Substitutions in a minibinder designed against an ABM domain-containing protein

The target is an ABM domain-containing protein with the sequence: MTEVLEITTLQLAGGLTAADFIDANTDINAYLRRQPGFRWRRIVQREDRTILDIVAYDDLARARAGAAGITGEMGDSPVHDTIDHSTVDWQMTTVLQHVEGPRR

The starting design, an 88-residue minibinder, is: GELEELRNREYIVVVKDPSGKEIIAIFGIDATKEELERTYDRLAAELREEFPDNPLLEDVILKLRSATHVAIREIRKARERIAELEAQ

Every structure and effect described here is a computed prediction rather than a measurement.

Carrying R73H in trial 1, the binder is predicted to bind worse than the starting design, which remains the running best. On binder helix 3, R73 lies against target H80 and forms a salt bridge with target D81. The shorter, mostly neutral histidine makes only a hydrogen bond to D81, and this reduced hold on the pair probably contributes to the decline.

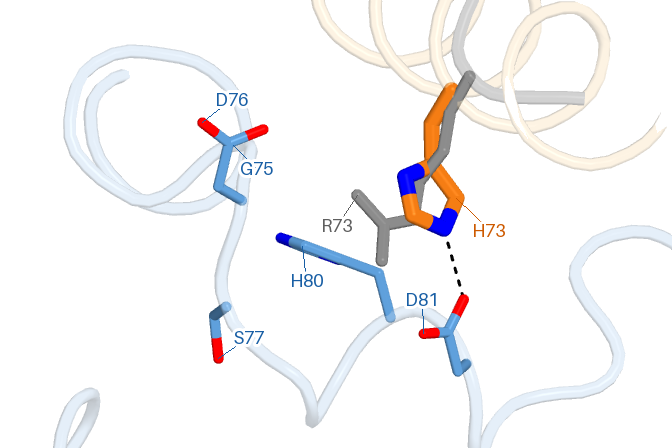
R73H is shown near target H80 and D81, with the old side chain in gray, the new one in orange and target residues in blue. Dashes in these pictures mark polar contacts in a single prediction; the description keeps to bonds found in a majority of the models.

In trial 2 the binder is changed by K63R, V70L and R76E, all on helix 3. Predicted binding is impaired. Binder R63 keeps the lysine's contacts with target W90, and L70 extends from target H85 to T71 and H80. Binder E76 loses the salt bridge to target D76. That charge reversal is a plausible cost, but its effect cannot be separated from the others.

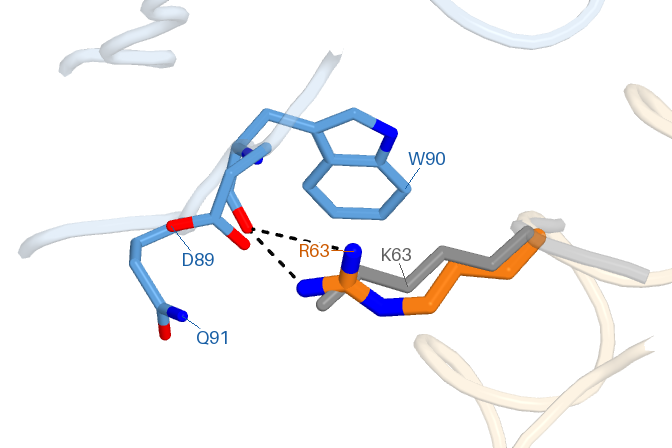
K63R is shown beside target D89, W90 and Q91.

For E58M, L62I and K77H in trial 3, the takeaway is that predicted binding deteriorates sharply. In the running best, binder E58 touches target R64, L62 sits among target R64, A68 and W90, and K77 pairs with target D81. The variant cannot be placed reliably on the target, so its contacts offer no explanation.

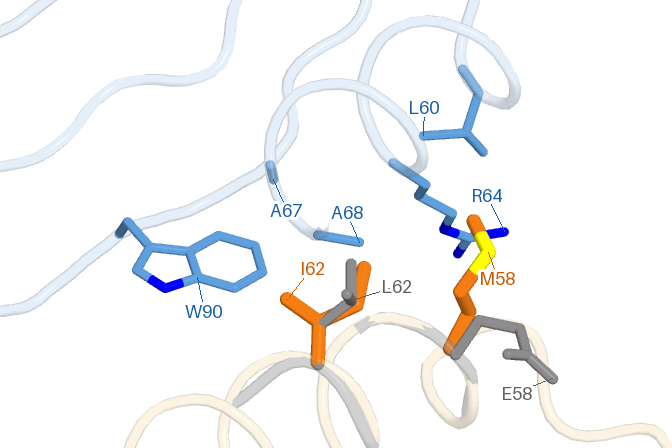
L62I and E58M are overlaid on the earlier design's pose near target R64, A67, A68 and W90.

With R73A present in trial 4, the binder's hold on the target is expected to loosen. Alanine keeps neither the arginine's packing against target H80 nor its salt bridge with D81, which suggests that this position needs a side chain able to engage that pair.

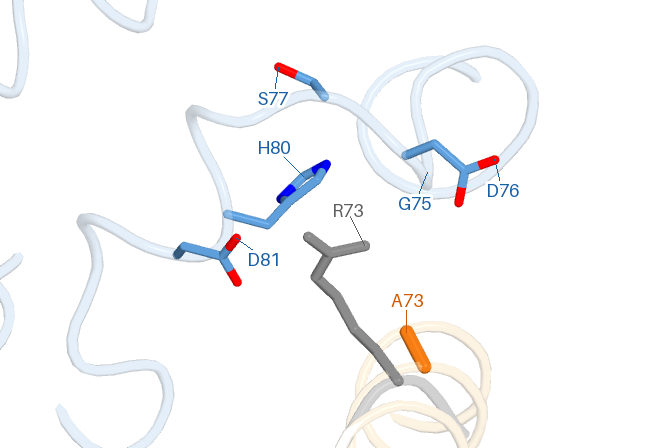
R73A is shown near target G75, H80 and D81.

Carrying D59Q in trial 5, the binder is predicted to bind worse than the running best. Binder D59, on helix 3, forms a salt bridge with target R64 and rests against W90. The neutral glutamine gives up both for a hydrogen bond to Q91 on the target's strand, apparently a poor exchange.

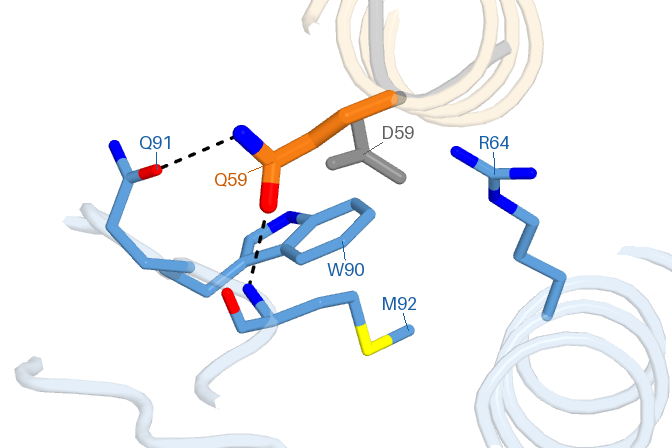
D59Q is shown among target R64, W90, Q91 and M92.

Trial 6 changes the binder by E58I, and weaker binding is predicted to follow. Isoleucine lies against target R64 as glutamate does, so the local contacts do not explain the result. Further along the helix, binder H69 leaves target G75 and H80 and hydrogen-bonds to T71, a shift that may contribute.

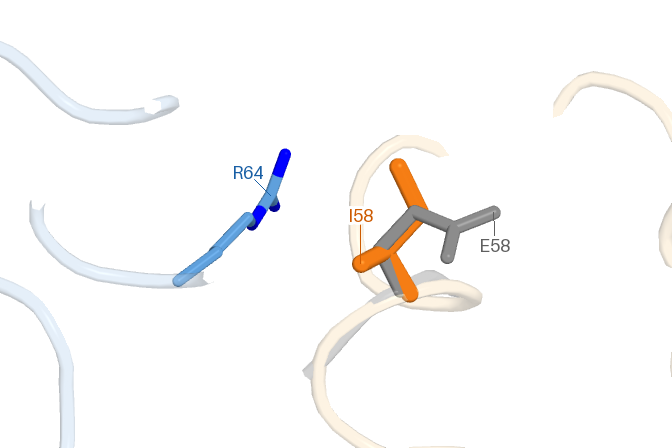
E58I is shown next to target R64.

The upshot of D59E, S66K and R73A in trial 7 is a large fall in predicted binding. These substitutions alter the binder's salt-bridge partners for target R64 and D81, and put a long, charged side chain where S66 only grazes target T71. No dependable bound arrangement emerges. R73A is unfavorable alone, and the larger loss here suggests a further cost from one or both of the others.

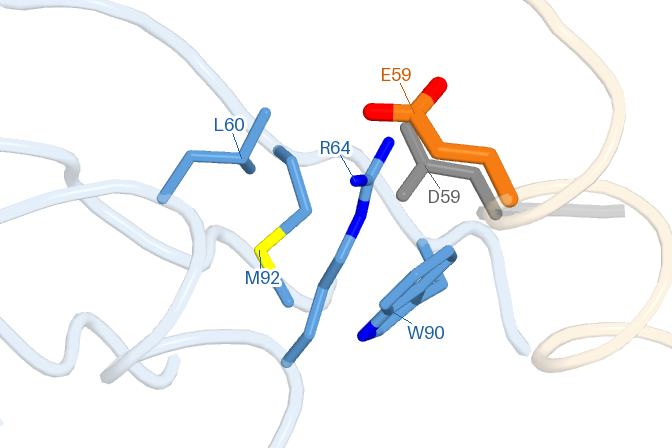
D59E is shown with target L60, R64, W90 and M92.

When K63I is present, in trial 8, the modelled hold on the target loosens. Binder K63 both rests against target W90 and donates a hydrogen bond to its backbone. Isoleucine preserves the packing but has no side-chain donor. With no other contact changing, the missing bond to the target's strand is the likely cause.

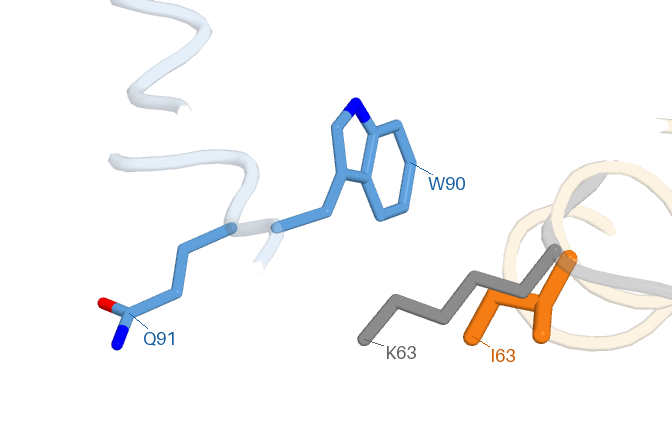
K63I is shown beside target W90 and Q91.

Carrying L62P in trial 9, the binder is predicted to bind far worse than the running best, and its position on the target becomes uncertain. The leucine normally fills the space among target R64, A68 and W90. Proline has less reach and lacks the amide hydrogen needed within a helix, so it may both remove packing and distort helix 3.

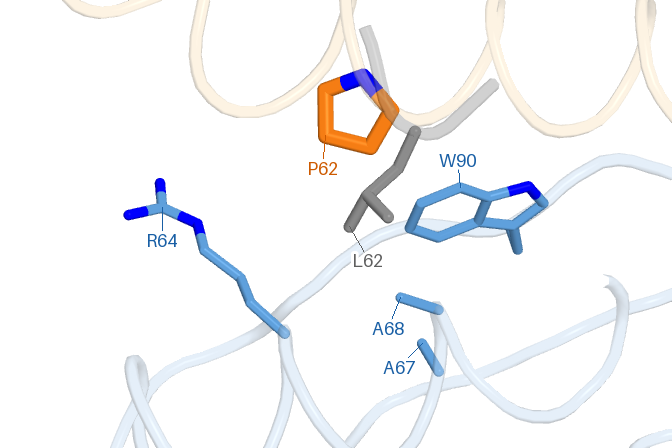
L62P is shown with target R64, A67, A68 and W90.

In trial 10 the binder is changed by R65Y, R76V and K77L. A severe impairment of binding is predicted. In the running best, binder R65 touches target A68 and hydrogen-bonds to its backbone and to T71, while binder R76 and K77 pair with target D76 and D81. The uncharged replacements cannot form salt bridges, but without a reliable model of the complex the cause stays unresolved.

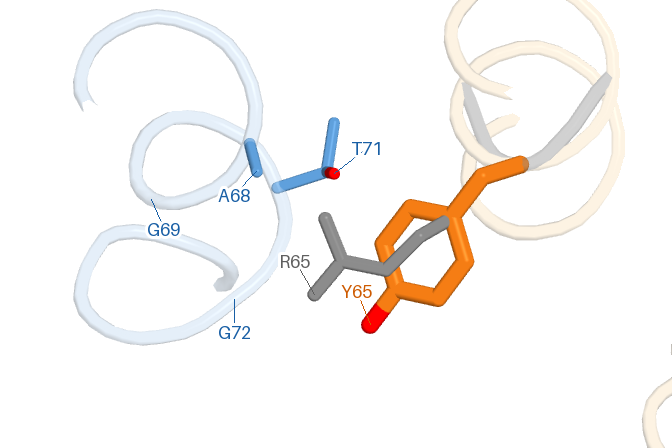
R65Y is overlaid on the earlier design's pose near target A68, T71 and G72.

For R65K in trial 11, the takeaway is that predicted binding holds about steady, and the substitution is not kept. The lysine makes no lasting contact with the target, so the arginine's hydrogen bonds to target A68 and T71 appear to add little. Such bonds can be worth little because water offers similar ones.

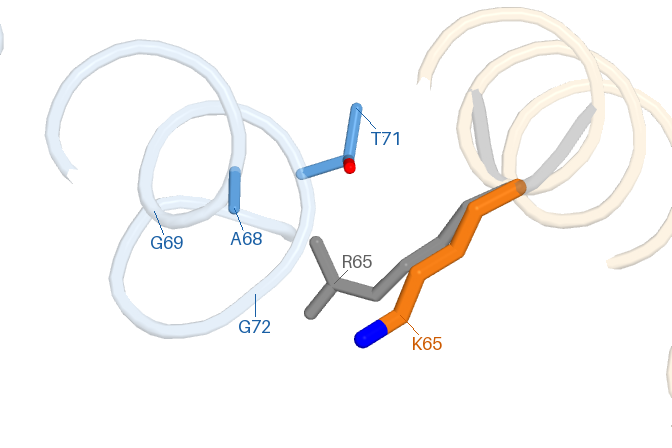
R65K is shown beside target A68, G69, T71 and G72.

With R65Y, R73F and R76L present in trial 12, the binder's hold is expected to loosen greatly. The replaced arginines contact target A68 and T71, H80 and D81, and D76, respectively. Losing the charged partners of the two target aspartates may matter, although the variant has no trustworthy placement and no single substitution can be blamed.

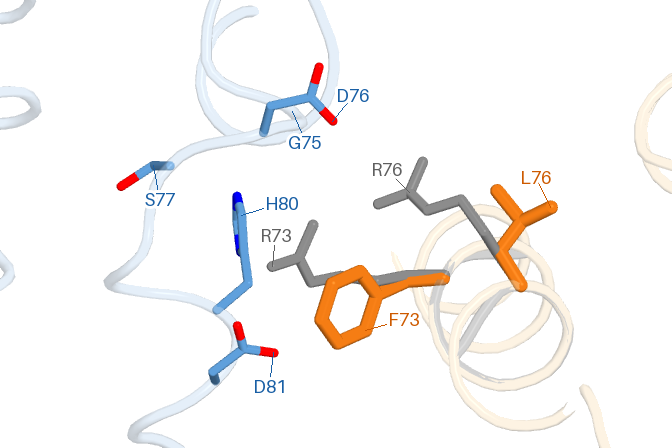
R73F and R76L are overlaid on the earlier design's pose near target D76, H80 and D81.

Carrying E58P in trial 13, the binder is predicted to bind better than the running best, and replaces it. Proline touches target R64 as glutamate does, and binder R65 loses its packing against target A68, so the contacts do not account for the gain. Position 58 lies near the start of helix 3, where proline is often well tolerated. Its ring may steady the backbone in a way that neither glutamate nor isoleucine can.

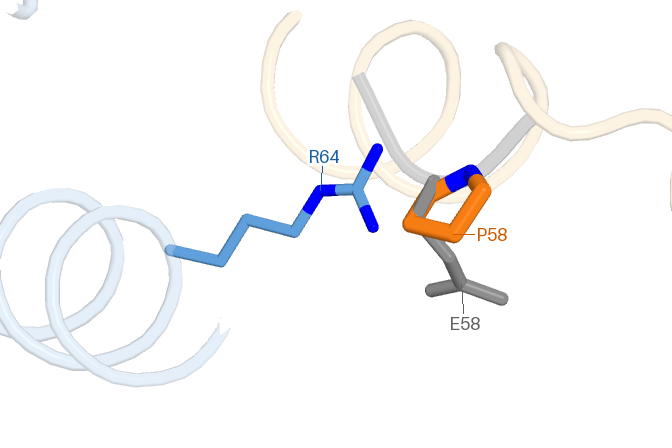
E58P is shown next to target R64.

Trial 14 changes the binder by H69F. Predicted binding is enhanced, and the substitution joins E58P in the running best. Binder H69 lies against target T71 and the loop residue G75, with a hydrogen bond to the G75 backbone. Phenylalanine forgoes that bond but covers T71, G75 and H80, suggesting that this patch rewards a nonpolar ring more than a polar one.

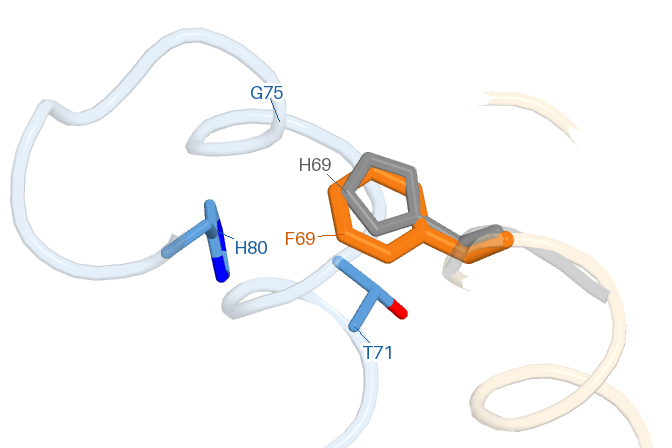
H69F is shown with target T71, G75 and H80.

The upshot of L62R in trial 15 is that computed binding deteriorates steeply. The arginine still touches target W90 and finds a salt bridge with target E6, but abandons the leucine's packing against R64 and A68. Binder P55 and D59 also lose their bonds to target R64, and binder K63 its bond to the W90 backbone. A long, charged side chain in this largely nonpolar space seems to unsettle its neighbors.

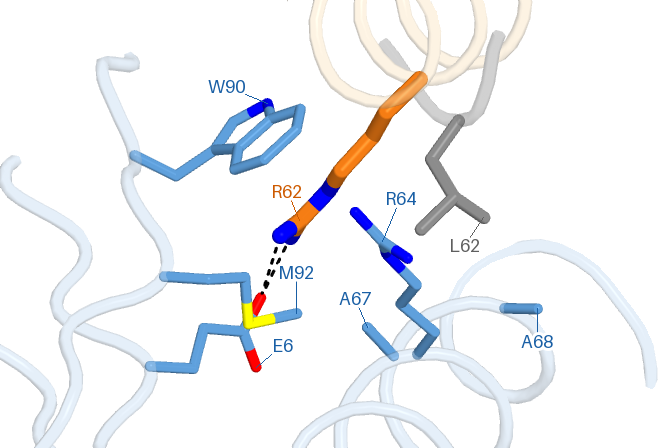
L62R is shown among target E6, R64, A68 and W90.

Provided E35A, K63R and S66Y are present together, as in trial 16, the predicted hold tightens, and all three enter the running best. Whereas binder S66 only brushes target T71, Y66 nestles against T71, H85, V88 and W90 and hydrogen-bonds to H85. Binder R63 retains the lysine's contacts with target W90, and position 35, on helix 2, has no stable target contact before or after. The tyrosine is the most visible change at the interface, though this trial does not isolate it.

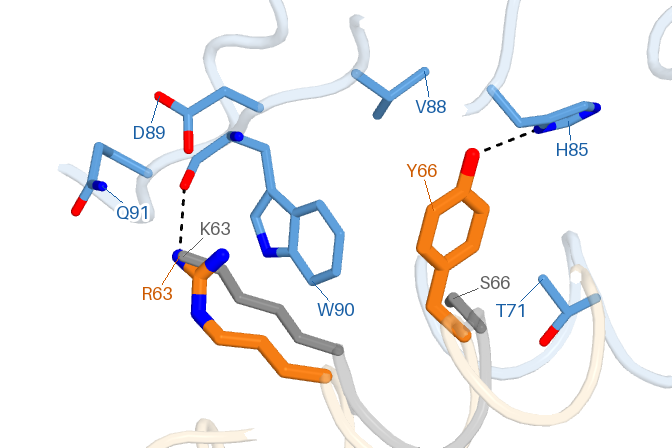
S66Y and K63R are shown with target T71, H85, V88 and W90.

Carrying R73H in trial 17, the binder is predicted to bind much like the running best, which keeps R73. The salt bridge to target D81 is lost, but histidine now lies against both H80 and D81 and hydrogen-bonds to the H80 backbone. This fuller engagement may explain why a substitution that is costly in trial 1 is tolerated here.

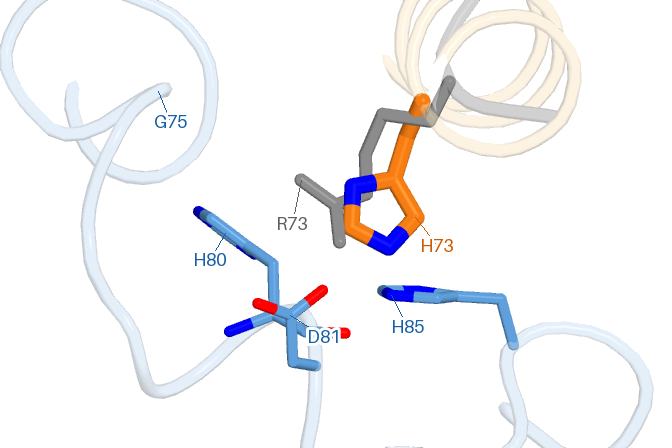
R73H is shown near target G75, H80, D81 and H85.

In trial 18 the binder is changed by Y66L, and a large impairment of binding is predicted. Leucine only skims target T71 and W90, losing the tyrosine's contacts with H85 and V88, while binder R65 loses its hydrogen bond to T71. Hydrophobicity alone therefore seems insufficient at position 66, where the ring, the hydroxyl or both are probably needed.

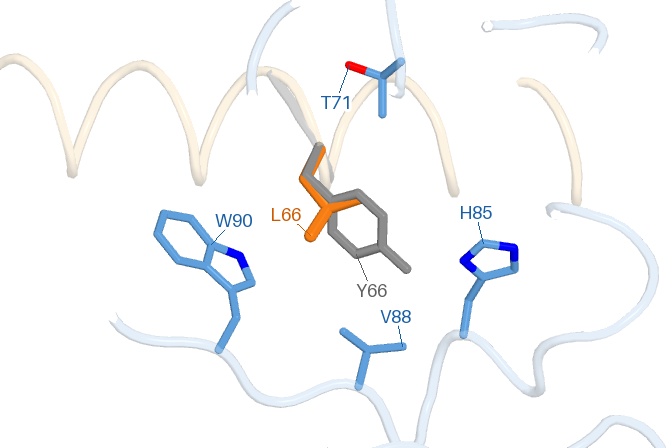
Y66L is shown among target T71, H85, V88 and W90.

For D59Y, L62Y and R73A in trial 19, the takeaway is that predicted binding falls heavily. Binder Y59 trades the salt bridge with target R64 for packing against W90 and M92. Binder Y62 keeps target W90 but loses A67 and A68, and A73 lets go of target H80 and D81. Binder Y66 also parts from W90, perhaps because the added rings crowd it, but the individual effects cannot be separated.

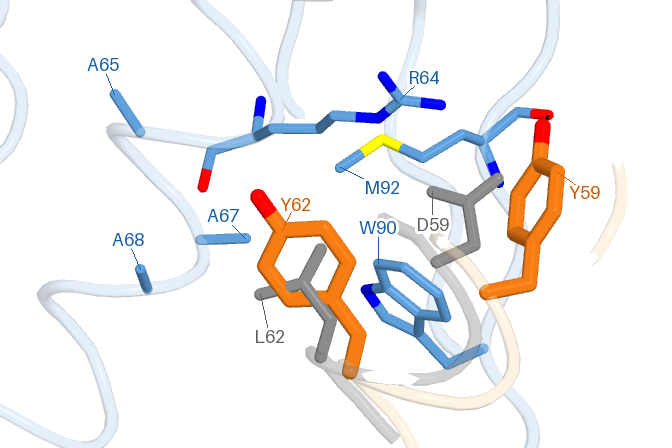
L62Y and D59Y are shown with target R64, A67, A68, W90 and M92.

The best design overall comes from trial 16, carries E35A, E58P, K63R, S66Y and H69F, and is predicted to bind far better than the start, with a confidently modelled interface. Its sequence is: GELEELRNREYIVVVKDPSGKEIIAIFGIDATKEALERTYDRLAAELREEFPDNPLLPDVILRLRYATFVAIREIRKARERIAELEAQ

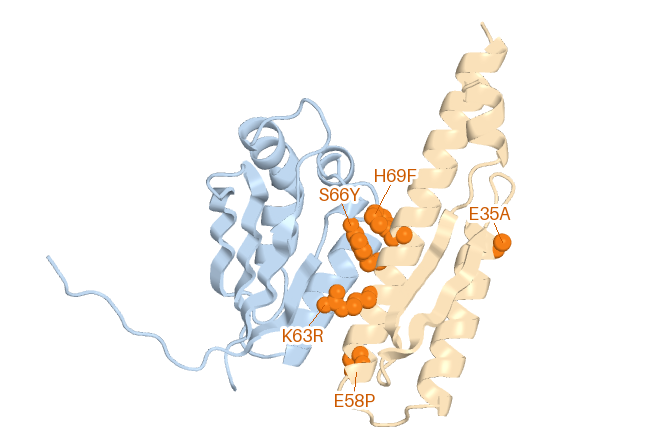
The whole final complex is shown with the target in pale blue, the binder in pale orange and the side chains that differ from the start as orange spheres.

The predictions favor a binder that presents one face of helix 3 to this target, with a nonpolar and aromatic center. That center consists of leucine at 62 against target A67, A68 and W90, tyrosine at 66 spanning target T71, H85, V88 and W90, and phenylalanine at 69 over target T71, G75 and H80, with binder V70 touching H85. Around it, they favor aspartate at 59 to pair with target R64, lysine or arginine at 63 to bond to the W90 backbone, and a residue at 73 that engages both target H80 and D81, most consistently arginine. Proline suits position 58, and position 65 accepts lysine as well as arginine. The predictions disfavor proline or arginine at 62 and leucine at 66 most strongly among single substitutions, followed by isoleucine at 58 or 63, glutamine at 59 and alanine at 73. They also argue against replacing several of the helix's basic residues with hydrophobic ones at once.